# Refining an antibody Fv against a colicin D immunity domain protein

The target was a colicin D immunity protein domain-containing protein, and the sequence used may represent a single domain of it. The site was a largely helical surface where acidic side chains lay among small hydrophobic patches.

Target sequence: MFEKIMNYIKEFLEDTPKDIYEFSIILEDALVDDYDEMHNEQPKATEILADETPDICASAEPGMKPDEIEDFKRKLKIEYDKAMKAVV

Starting Fv: VH: QVQLVQSGAEVKKPGSSVKVSCKASGYRFKYKTISWVRQAPGQGLEYLGIIFPKYGDTNYNEKFKGRVTITADKSTSTAYMELSSLRSEDTAVYYCARGQSSSRSKGLSFDVWGQGTMVTVSS VL: DVVMTQSPLSLPVTLGQPASISCRSSQSVVNSNGVTYLYWFQQRPGQSPRRLIYKSLNPDSGVPDRFSGSGSGTDFTLKISRVEAEDVGVYYCMQSLTSPPTFGQGTKLEIK

In silico complex, binder last:
């Protein structure tokens, strides 16, 4: 589960769709509903990822402008990179 | 799996209060809303109010404001609904239902429901 | 409050035939961001409600393909392409754009 979610974020960061709203819903729900499974696999990395990332996802709206999308990506990349450093 | 399990049926006298519990499991309780909805016998669904467990803030249907109190205990992943000054027309099945994050307009989605708690108010 | 009006209120259907349930809102349930806050729920006899369709068009996980939502603005439809015995129950639409969220009266689907 943890690897699946990290790959989903990585793919998004590498090839971002024009509308990020659906991605934000899917990622937020996964970090809430699949947390226990992710935590069992990667305890520290999951705690780091799931701390700020749900709120970042919740800020997304349909039809965001390019600069708003880049700001979203920048915040998400920071959390992705922090989580990757804690993988065991 | 995501579950909401409610407390058992209650029989109450008019003028008393009832407190129904809703224990959540299978997800991070504080990050999703819990709402309360009731259904009188043979009737439709009626919204009572919502709690945002992360911050503890609430919003109530104005019809019930002053009589309904919704709380949450994050340490037990349990939400509570208390209805005071009970009347016979408060006889209903009371449901808890899960929503989305409070920081989005999508917080009132009711994607998971508890099994319901019958509250009977009779003299 | 936003009034949600369902039609019909009683819907007897022959097994294997299509069914269609209408829901009309007293005002738009589409937000300025383009999201439609219209939902469909199924309540089987003796059970709690189950969400079928969220945000007008989107089936929930595990909902059979025979269920579909459509509509826009104030007029919405739930369709069942081929009714099965397990589809017996009451169907509700709900809006959540304007507080309080409000439900339609319900449509009772029965097998004739």
């Amino acid at each position: 589960m943890f690897e699946k979610i990290m790959n989903y974020i990585k793919e998004f960061l590498e090839d971002t769709p024009k509308d990020i709203y659906e991605f934000s819903i899917i990622l937020e729900d996964a970090l809430v509903d699949d947390y226990d499974e992710m935590h069992n696999e990667q305890p520290k990395a999951t705690e780091i990822l799931a701390d700020e990332t749900p709120d970042i996802c919740a800020s997304a709206e349909p039809g965001m402008k390019p600069d708003e999308i880049e700001d979203f990506k920048r915040k998400l990349k920071i959390e992705y990179d922090k989580a990757m450093k804690a993988v065991v | 799996q995501v579950q909401l399990v409610q407390s058992g049926a209650e029989v109450k006298k008019p003028g008393s209060s009832v407190k129904v519990s809703c224990k959540a499991s299978g997800y991070r309780f504080k990050y999703k809303t819990i709402s309360w909805v009731r259904q009188a016998p043979g009737q439709g669904l009626e919204y009572l109010g919502i709690i945002f467990p992360k911050y503890g803030d609430t919003n109530y249907n104005e019809k019930f404001k002053g009589r309904v109190t919704i709380t949450a205990d994050k340490s037990t992943s349990t939400a509570y609904m208390e209805l005071s000054s009970l009347r016979s027309e408060d006889t209903a099945v009371y449901y808890c239902a899960r929503g989305q994050s409070s920081s989005r307009s999508k917080g009132l989605s009711f994607d998971v429901w508890g099994q319901g708690t019958m509250v009977t108010v009779s003299s | 409050d936003v009034v949600m009006t369902q039609s019909p209120l009683s819907l007897p259907v022959t097994l294997g035939q299509p069914a269609s349930i209408s829901c009309r809102s007293s005002q738009s349930v589409v937000n300025s961001n383009g999201v439609t806050y219209l939902y469909w729920f199924q309540q089987r006899p003796g059970q709690s409600p189950r969400r079928l369709i969220y945000k007008s068009l989107n089936p929930d996980s595990g909902v059979p393909d025979r269920f579909s939502g459509s509509g826009s603005g104030t007029d919405f439809t739930l369709k069942i392409s081929r009714v099965e015995a397990e589809d017996v129950g009451v169907y509700y639409c709900m809006q959540s754009l304007t507080s309080p969220p409000t439900f339609g009266q319900g449509t009772k689907l029965e097998i004739k």

All structures and changes in binding described here were computed by scoring predicted interfaces, not measured. HC and LC mark the binder's heavy and light chains, each numbered sequentially rather than by an antibody scheme; residues without a chain label belong to the target. Each round began from the best design so far, called the parent.

## Round 1

HC R104L, HC K106S and LC N33M were made together. In CDR-H3, HC R104 had formed a salt bridge with E28 and hydrogen bonds with S24 and the backbone of C57 and A58. HC K106 had also paired with E28 and rested on I25, while LC N33, in CDR-L1, lay against P62.

The variant ranked far worse and was discarded. It could not be placed reliably on the target, plausibly because both positive partners of E28 were gone.

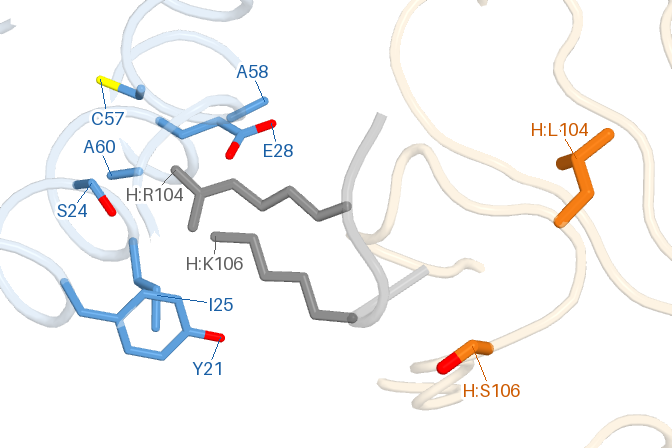
HC R104L and HC K106S are overlaid on the parent's pose near S24, I25 and E28, with old side chains gray, new ones orange and target residues blue. Only one of the repeated predictions is pictured each time, with dashes for its possible hydrogen bonds; the text counts only contacts that most of the models share.

## Round 2

This round combined HC R28V, HC R98N and HC R104V. HC R28, in CDR-H1, had contacted V32, Y35 and the backbone of A50; HC R98 and HC R104 had paired with D33 and E28, respectively.

The design was predicted to bind far worse, and the parent stayed. No dependable complex emerged. Removing three arginines probably spoiled the charge match with this acidic surface, although their individual shares were unknown.

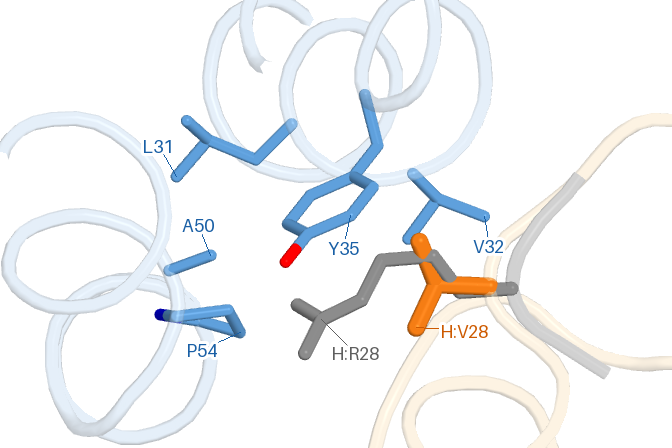
HC R28V is shown beside V32, Y35 and A50.

## Round 3

HC Q100Y replaced a CDR-H3 glutamine that only grazed D29.

It was inferior by the score and was dropped. The binding geometry became uncertain, so contacts offered no explanation, though the ring may have been too bulky for this part of the loop.

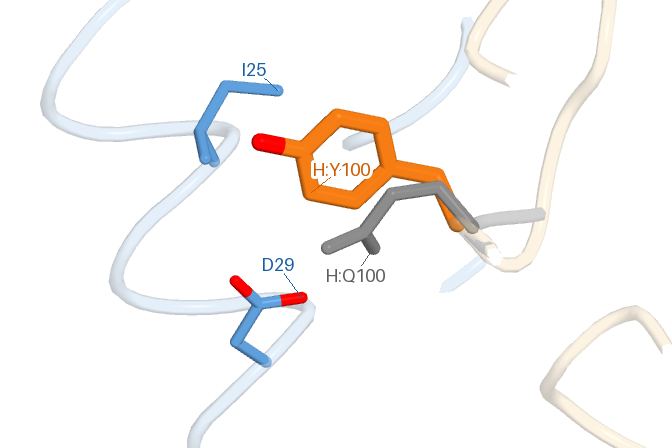
HC Q100Y is shown near I25 and D29.

## Round 4

HC Y31K exchanged a CDR-H1 tyrosine that lay against V32 and P54.

The variant ranked far worse and was set aside. It had no well-defined binding mode. A flexible, charged lysine was probably a poor replacement for a flat ring covering nonpolar side chains.

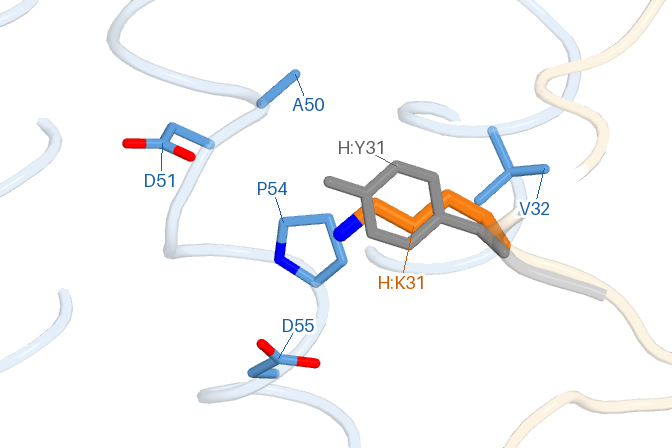
HC Y31K is overlaid on the parent's pose near V32, P54 and D55.

## Round 5

HC Y31F was paired with HC S103G. The tyrosine had covered V32 and P54, while the CDR-H3 serine had only brushed A58.

The pair ranked better and became the parent. Phenylalanine kept the packing, glycine remained marginal to A58, and HC R104 gained a hydrogen bond to the S24 backbone. The tyrosine hydroxyl thus appeared dispensable, and glycine may have let the loop settle, but neither substitution was tested alone.

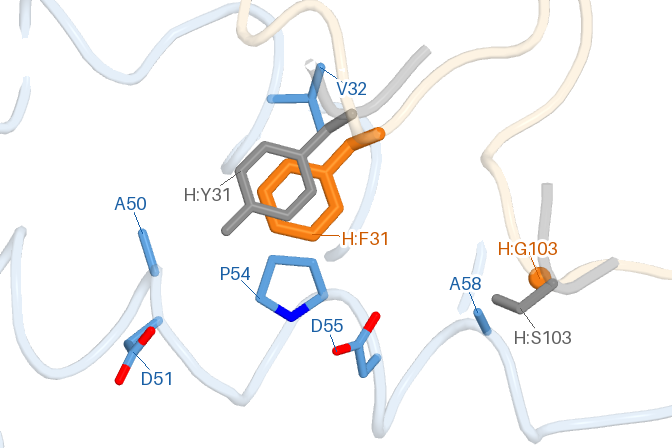
HC Y31F and HC S103G are shown with V32, P54 and A58.

## Round 6

The substitutions were HC R104P, HC K106R and LC N33Y. In this parent, HC R104 engaged S24, I25, E28, A58 and nearby backbone, HC K106 had no persistent contact, and LC N33 rested on P62.

The result was far inferior by the score and was not kept. Its placement was unreliable. Proline could not reproduce the arginine's polar bonds, a possible cause, but the other substitutions may also have contributed.

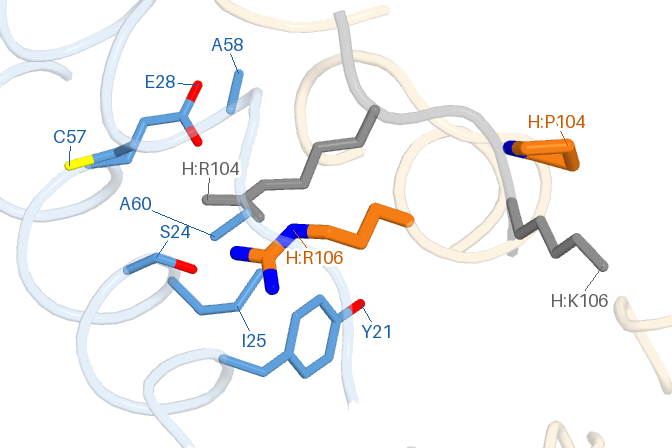
HC R104P and HC K106R are overlaid on the parent's pose near S24, E28 and C57.

## Round 7

LC N33Y was made alone, replacing the asparagine beside P62.

It was predicted to bind far worse, leaving the parent unchanged. No trustworthy arrangement was found. Tyrosine may have crowded the interface in this background, and it could have accounted for part of the loss in round 6.

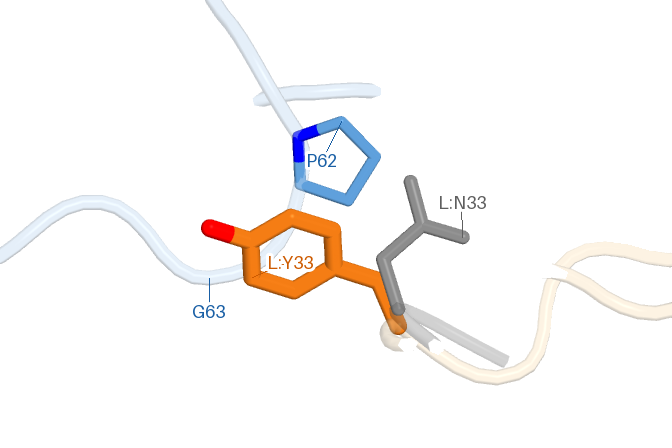
LC N33Y is overlaid on the parent's pose beside P62 and G63.

## Round 8

LC V35L lengthened a CDR-L1 side chain that scarcely reached P62.

The variant was superior by the score and was carried forward. Leucine packed against both Y21 and P62. Its extra reach probably closed a gap, bringing nonpolar surface against the tyrosine and proline rings.

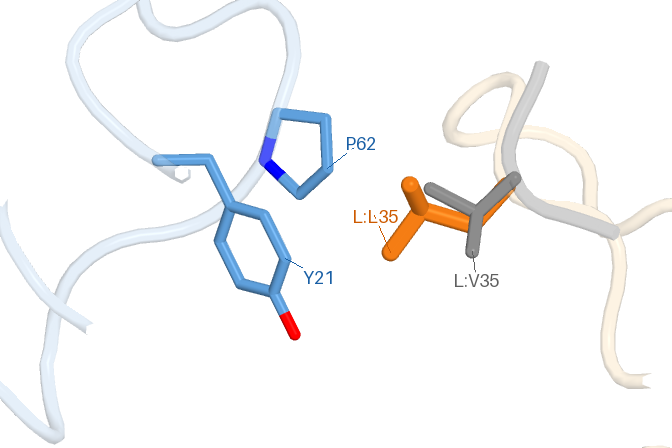
LC V35L is shown with Y21 and P62.

## Round 9

LC K55F replaced a CDR-L2 lysine in glancing contact with Y21.

The design ranked about level with the parent, which was retained. Phenylalanine also only skimmed Y21, suggesting that the position was too peripheral for an aromatic ring to help.

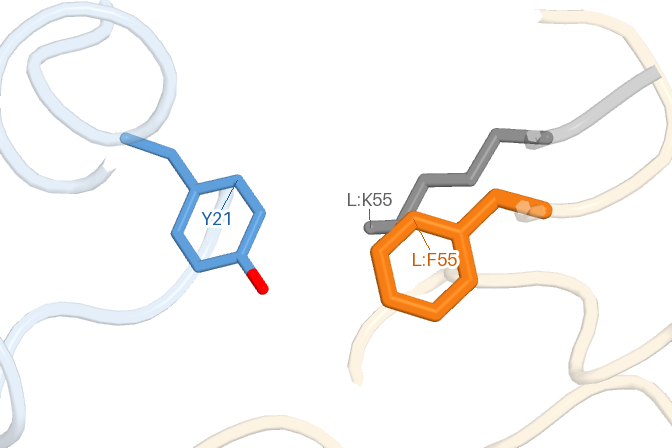
LC K55F is shown near Y21.

## Round 10

HC K32M was combined with LC K55L. HC K32, in CDR-H1, had formed a salt bridge with D29 and leaned on V32; LC K55 had just reached Y21.

The combination ranked worse and was dropped. Methionine preserved the V32 packing but lost the salt bridge, and leucine stayed at the fringe of Y21. HC Q100 gained a hydrogen bond to D29, while HC R104 lost its packing on A58. The missing charge pair was the likeliest cause, given that LC position 55 had tolerated phenylalanine.

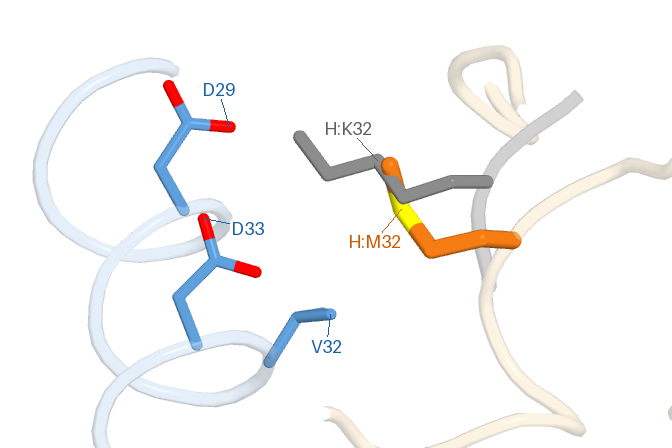
HC K32M is shown with D29, V32 and D33.

## Round 11

HC R28Y and HC R104M replaced two arginines. The first had contacted V32, Y35 and the A50 backbone, and the second had bonded to S24, E28 and the C57 backbone.

Predicted binding was far worse, and the parent stood. The complex could not be modelled with confidence. Methionine offers length without charge or hydrogen-bond donors, so the lost interactions around E28 probably mattered, although the two effects were not separated.

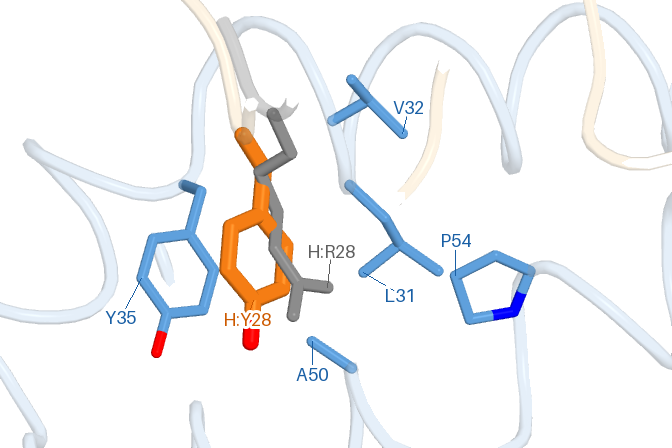
HC R28Y is shown near V32, Y35 and A50.

## Round 12

HC T33S, in CDR-H1, accompanied HC K106R. Neither old residue touched the target consistently in the parent.

The variant ranked far better and became the parent. HC R106 formed a salt bridge with E28, hydrogen-bonded to S24 and the C57 backbone, and packed against I25 and A58. It effectively took over from HC R104, which withdrew from S24, while HC S105 gained packing and hydrogen bonds with Y21.

The loop had apparently shifted, keeping an arginine at E28 while also engaging Y21. HC S33 made no lasting contact, but an indirect contribution could not be excluded.

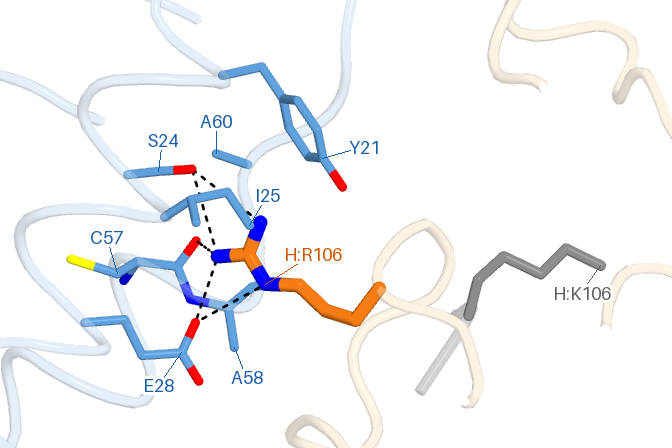
HC K106R is shown with Y21, S24, I25, E28 and C57.

## Round 13

HC R104P, HC S109D and LC N33Y were introduced together. HC R104 now only grazed E61, HC S109 in CDR-H3 had no regular target partner, and LC N33 lightly touched E61 and P62.

The design was superior by the score, and all three substitutions were kept. Proline packed against S59 and E61, while tyrosine hydrogen-bonded to E61 and lay against E61 and P62. HC D109 made no stable contact, and HC S105 lost its side-chain hydrogen bond to Y21.

The proline and tyrosine had both appeared in round 6, also alongside HC R106, so that arginine alone could not explain their acceptance. Presumably HC S33, HC D109 or LC L35 had altered how the loops fitted.

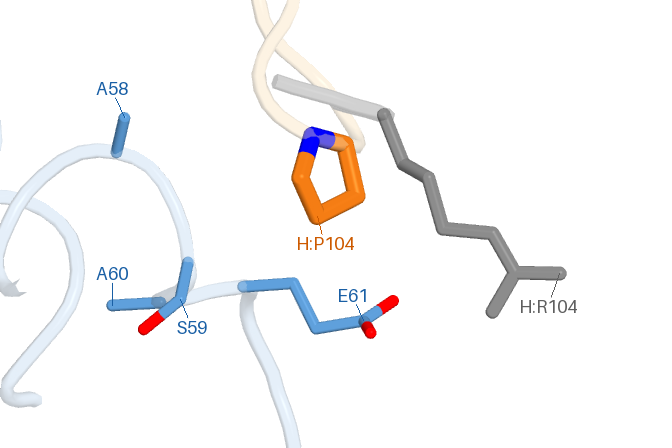
HC R104P is shown beside A58, S59 and E61.

## Round 14

HC P104R restored arginine in place of the proline resting on S59 and E61.

The reversion ranked worse, so proline stayed. Arginine made only slight contact with E61. This comparison isolated a benefit of proline in this background, probably from closer packing or a stiffer loop.

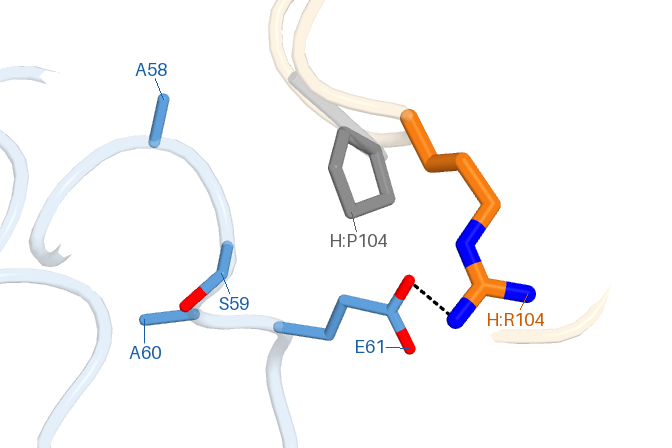
HC P104R is shown near S59, A60 and E61.

## Round 15

This round joined HC K32H, HC G103M and HC R106H. The lysine had paired with D29, the glycine had brushed A58, and the arginine had held the region around S24 and E28.

The variant was predicted to bind far worse and was rejected. No clear binding mode remained. Histidine is shorter than either basic residue and mostly uncharged at neutral pH, so both salt bridges were probably lost; methionine may also have strained the loop.

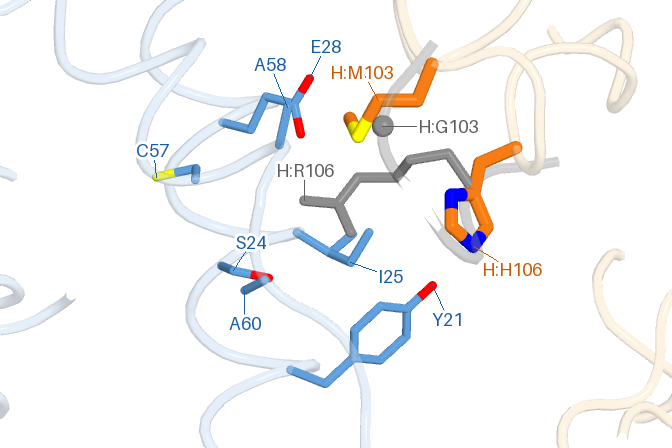
HC R106H and HC G103M are overlaid on the parent's pose near S24, E28 and A58.

## Round 16

HC R28F replaced an arginine that packed against V32 and Y35, hydrogen-bonded to the A50 backbone, and bonded to V32 main chain to main chain.

It was inferior by the score and was not adopted. Phenylalanine kept the V32 and Y35 interactions and packed against A50, and HC K54 gained packing on D55. The hydrogen bond to A50 disappeared, however, suggesting that added packing could not repay the loss of that bond and the positive charge.

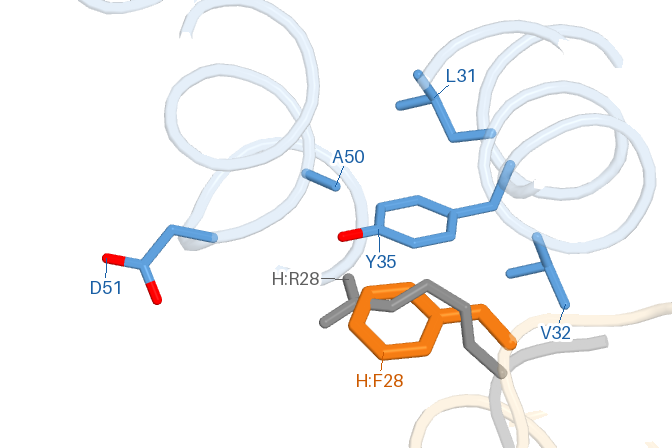
HC R28F is shown with V32, Y35, A50 and D51.

## Round 17

HC Y27M, HC G103W and HC S105V were tested together. The CDR-H1 tyrosine had lain against V32 and D33, the glycine had skimmed A58, and the serine had met Y21 through packing and a backbone hydrogen bond.

The design ranked far worse, and the parent was kept. Its position on the target was unresolved. Bulky tryptophan and branched valine may have distorted CDR-H3, while the loss of the CDR-H1 ring was another possible cause.

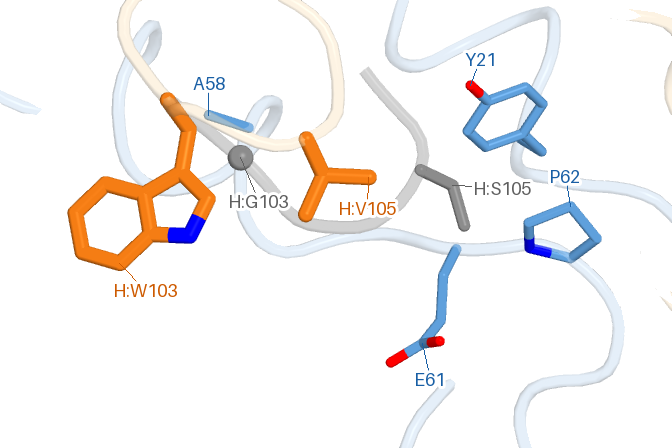
HC S105V and HC G103W are overlaid on the parent's pose near Y21, A58 and E61.

## Round 18

HC Y27L and HC F31I exchanged aromatic side chains for aliphatic ones. Both rings had touched V32, with HC Y27 also meeting D33 and HC F31 meeting P54.

The pair was far inferior by the score and was discarded. No reliable complex was predicted. Hydrophobicity alone seemed insufficient, and at least one position probably depended on the size or flatness of a ring.

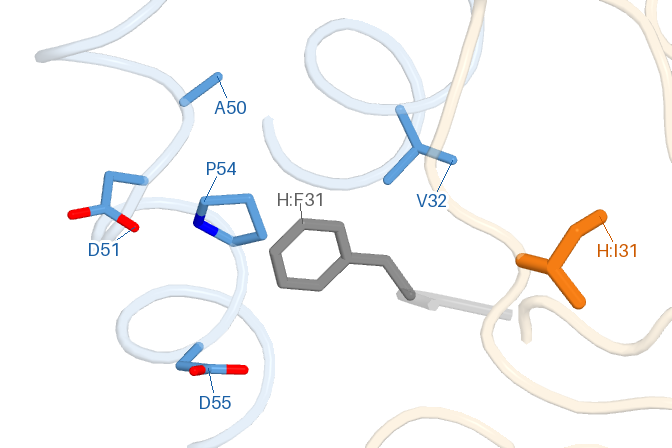
HC F31I is overlaid on the parent's pose near V32 and P54.

## The resulting design

The best design came from round 13 and ranked far better than the start. It carried HC Y31F, HC T33S, HC S103G, HC R104P, HC K106R, HC S109D, LC N33Y and LC V35L, and its interface was predicted with confidence.

Final Fv: VH: QVQLVQSGAEVKKPGSSVKVSCKASGYRFKFKSISWVRQAPGQGLEYLGIIFPKYGDTNYNEKFKGRVTITADKSTSTAYMELSSLRSEDTAVYYCARGQSSGPSRGLDFDVWGQGTMVTVSS VL: DVVMTQSPLSLPVTLGQPASISCRSSQSVVNSYGLTYLYWFQQRPGQSPRRLIYKSLNPDSGVPDRFSGSGSGTDFTLKISRVEAEDVGVYYCMQSLTSPPTFGQGTKLEIK

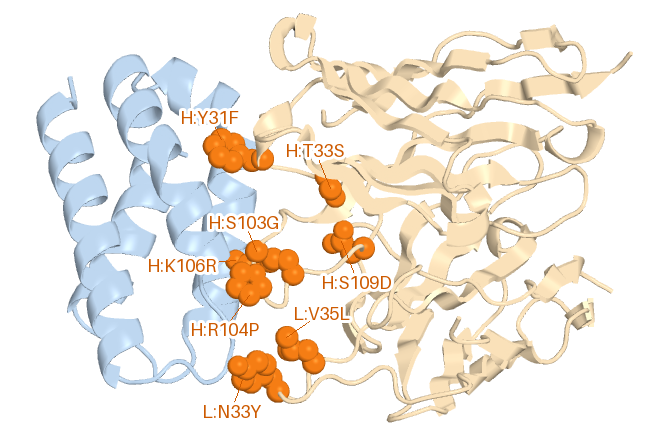
The whole final complex is shown with the target pale blue, the binder pale orange and side chains that differ from the start as orange spheres.

## What the target wants from a binder

The predictions favored positive side chains facing the target's acids. Central among them was a CDR-H3 arginine reaching E28, S24 and the C57 backbone, supplied in the best design by HC R106. HC K32 paired with D29, HC R98 with D33 and HC K54 with D55, although none of these was changed alone. Around V32, the preferred set was aromatic rings at HC 27 and HC 31, with an arginine at HC 28 that could both pack and donate a hydrogen bond.

Near Y21 and the stretch from S59 to P62, the predictions favored close packing by leucine at LC 35 and, once HC R106 had taken over at E28, proline at HC 104. The best design kept small residues at HC 103 and HC 105. Tyrosine at LC 33 was accommodated only in the later background.

The changes to avoid were neutralizing the basic contacts, stripping the CDR-H1 rings and adding bulk at HC 100 or, less certainly, HC 103 and HC 105.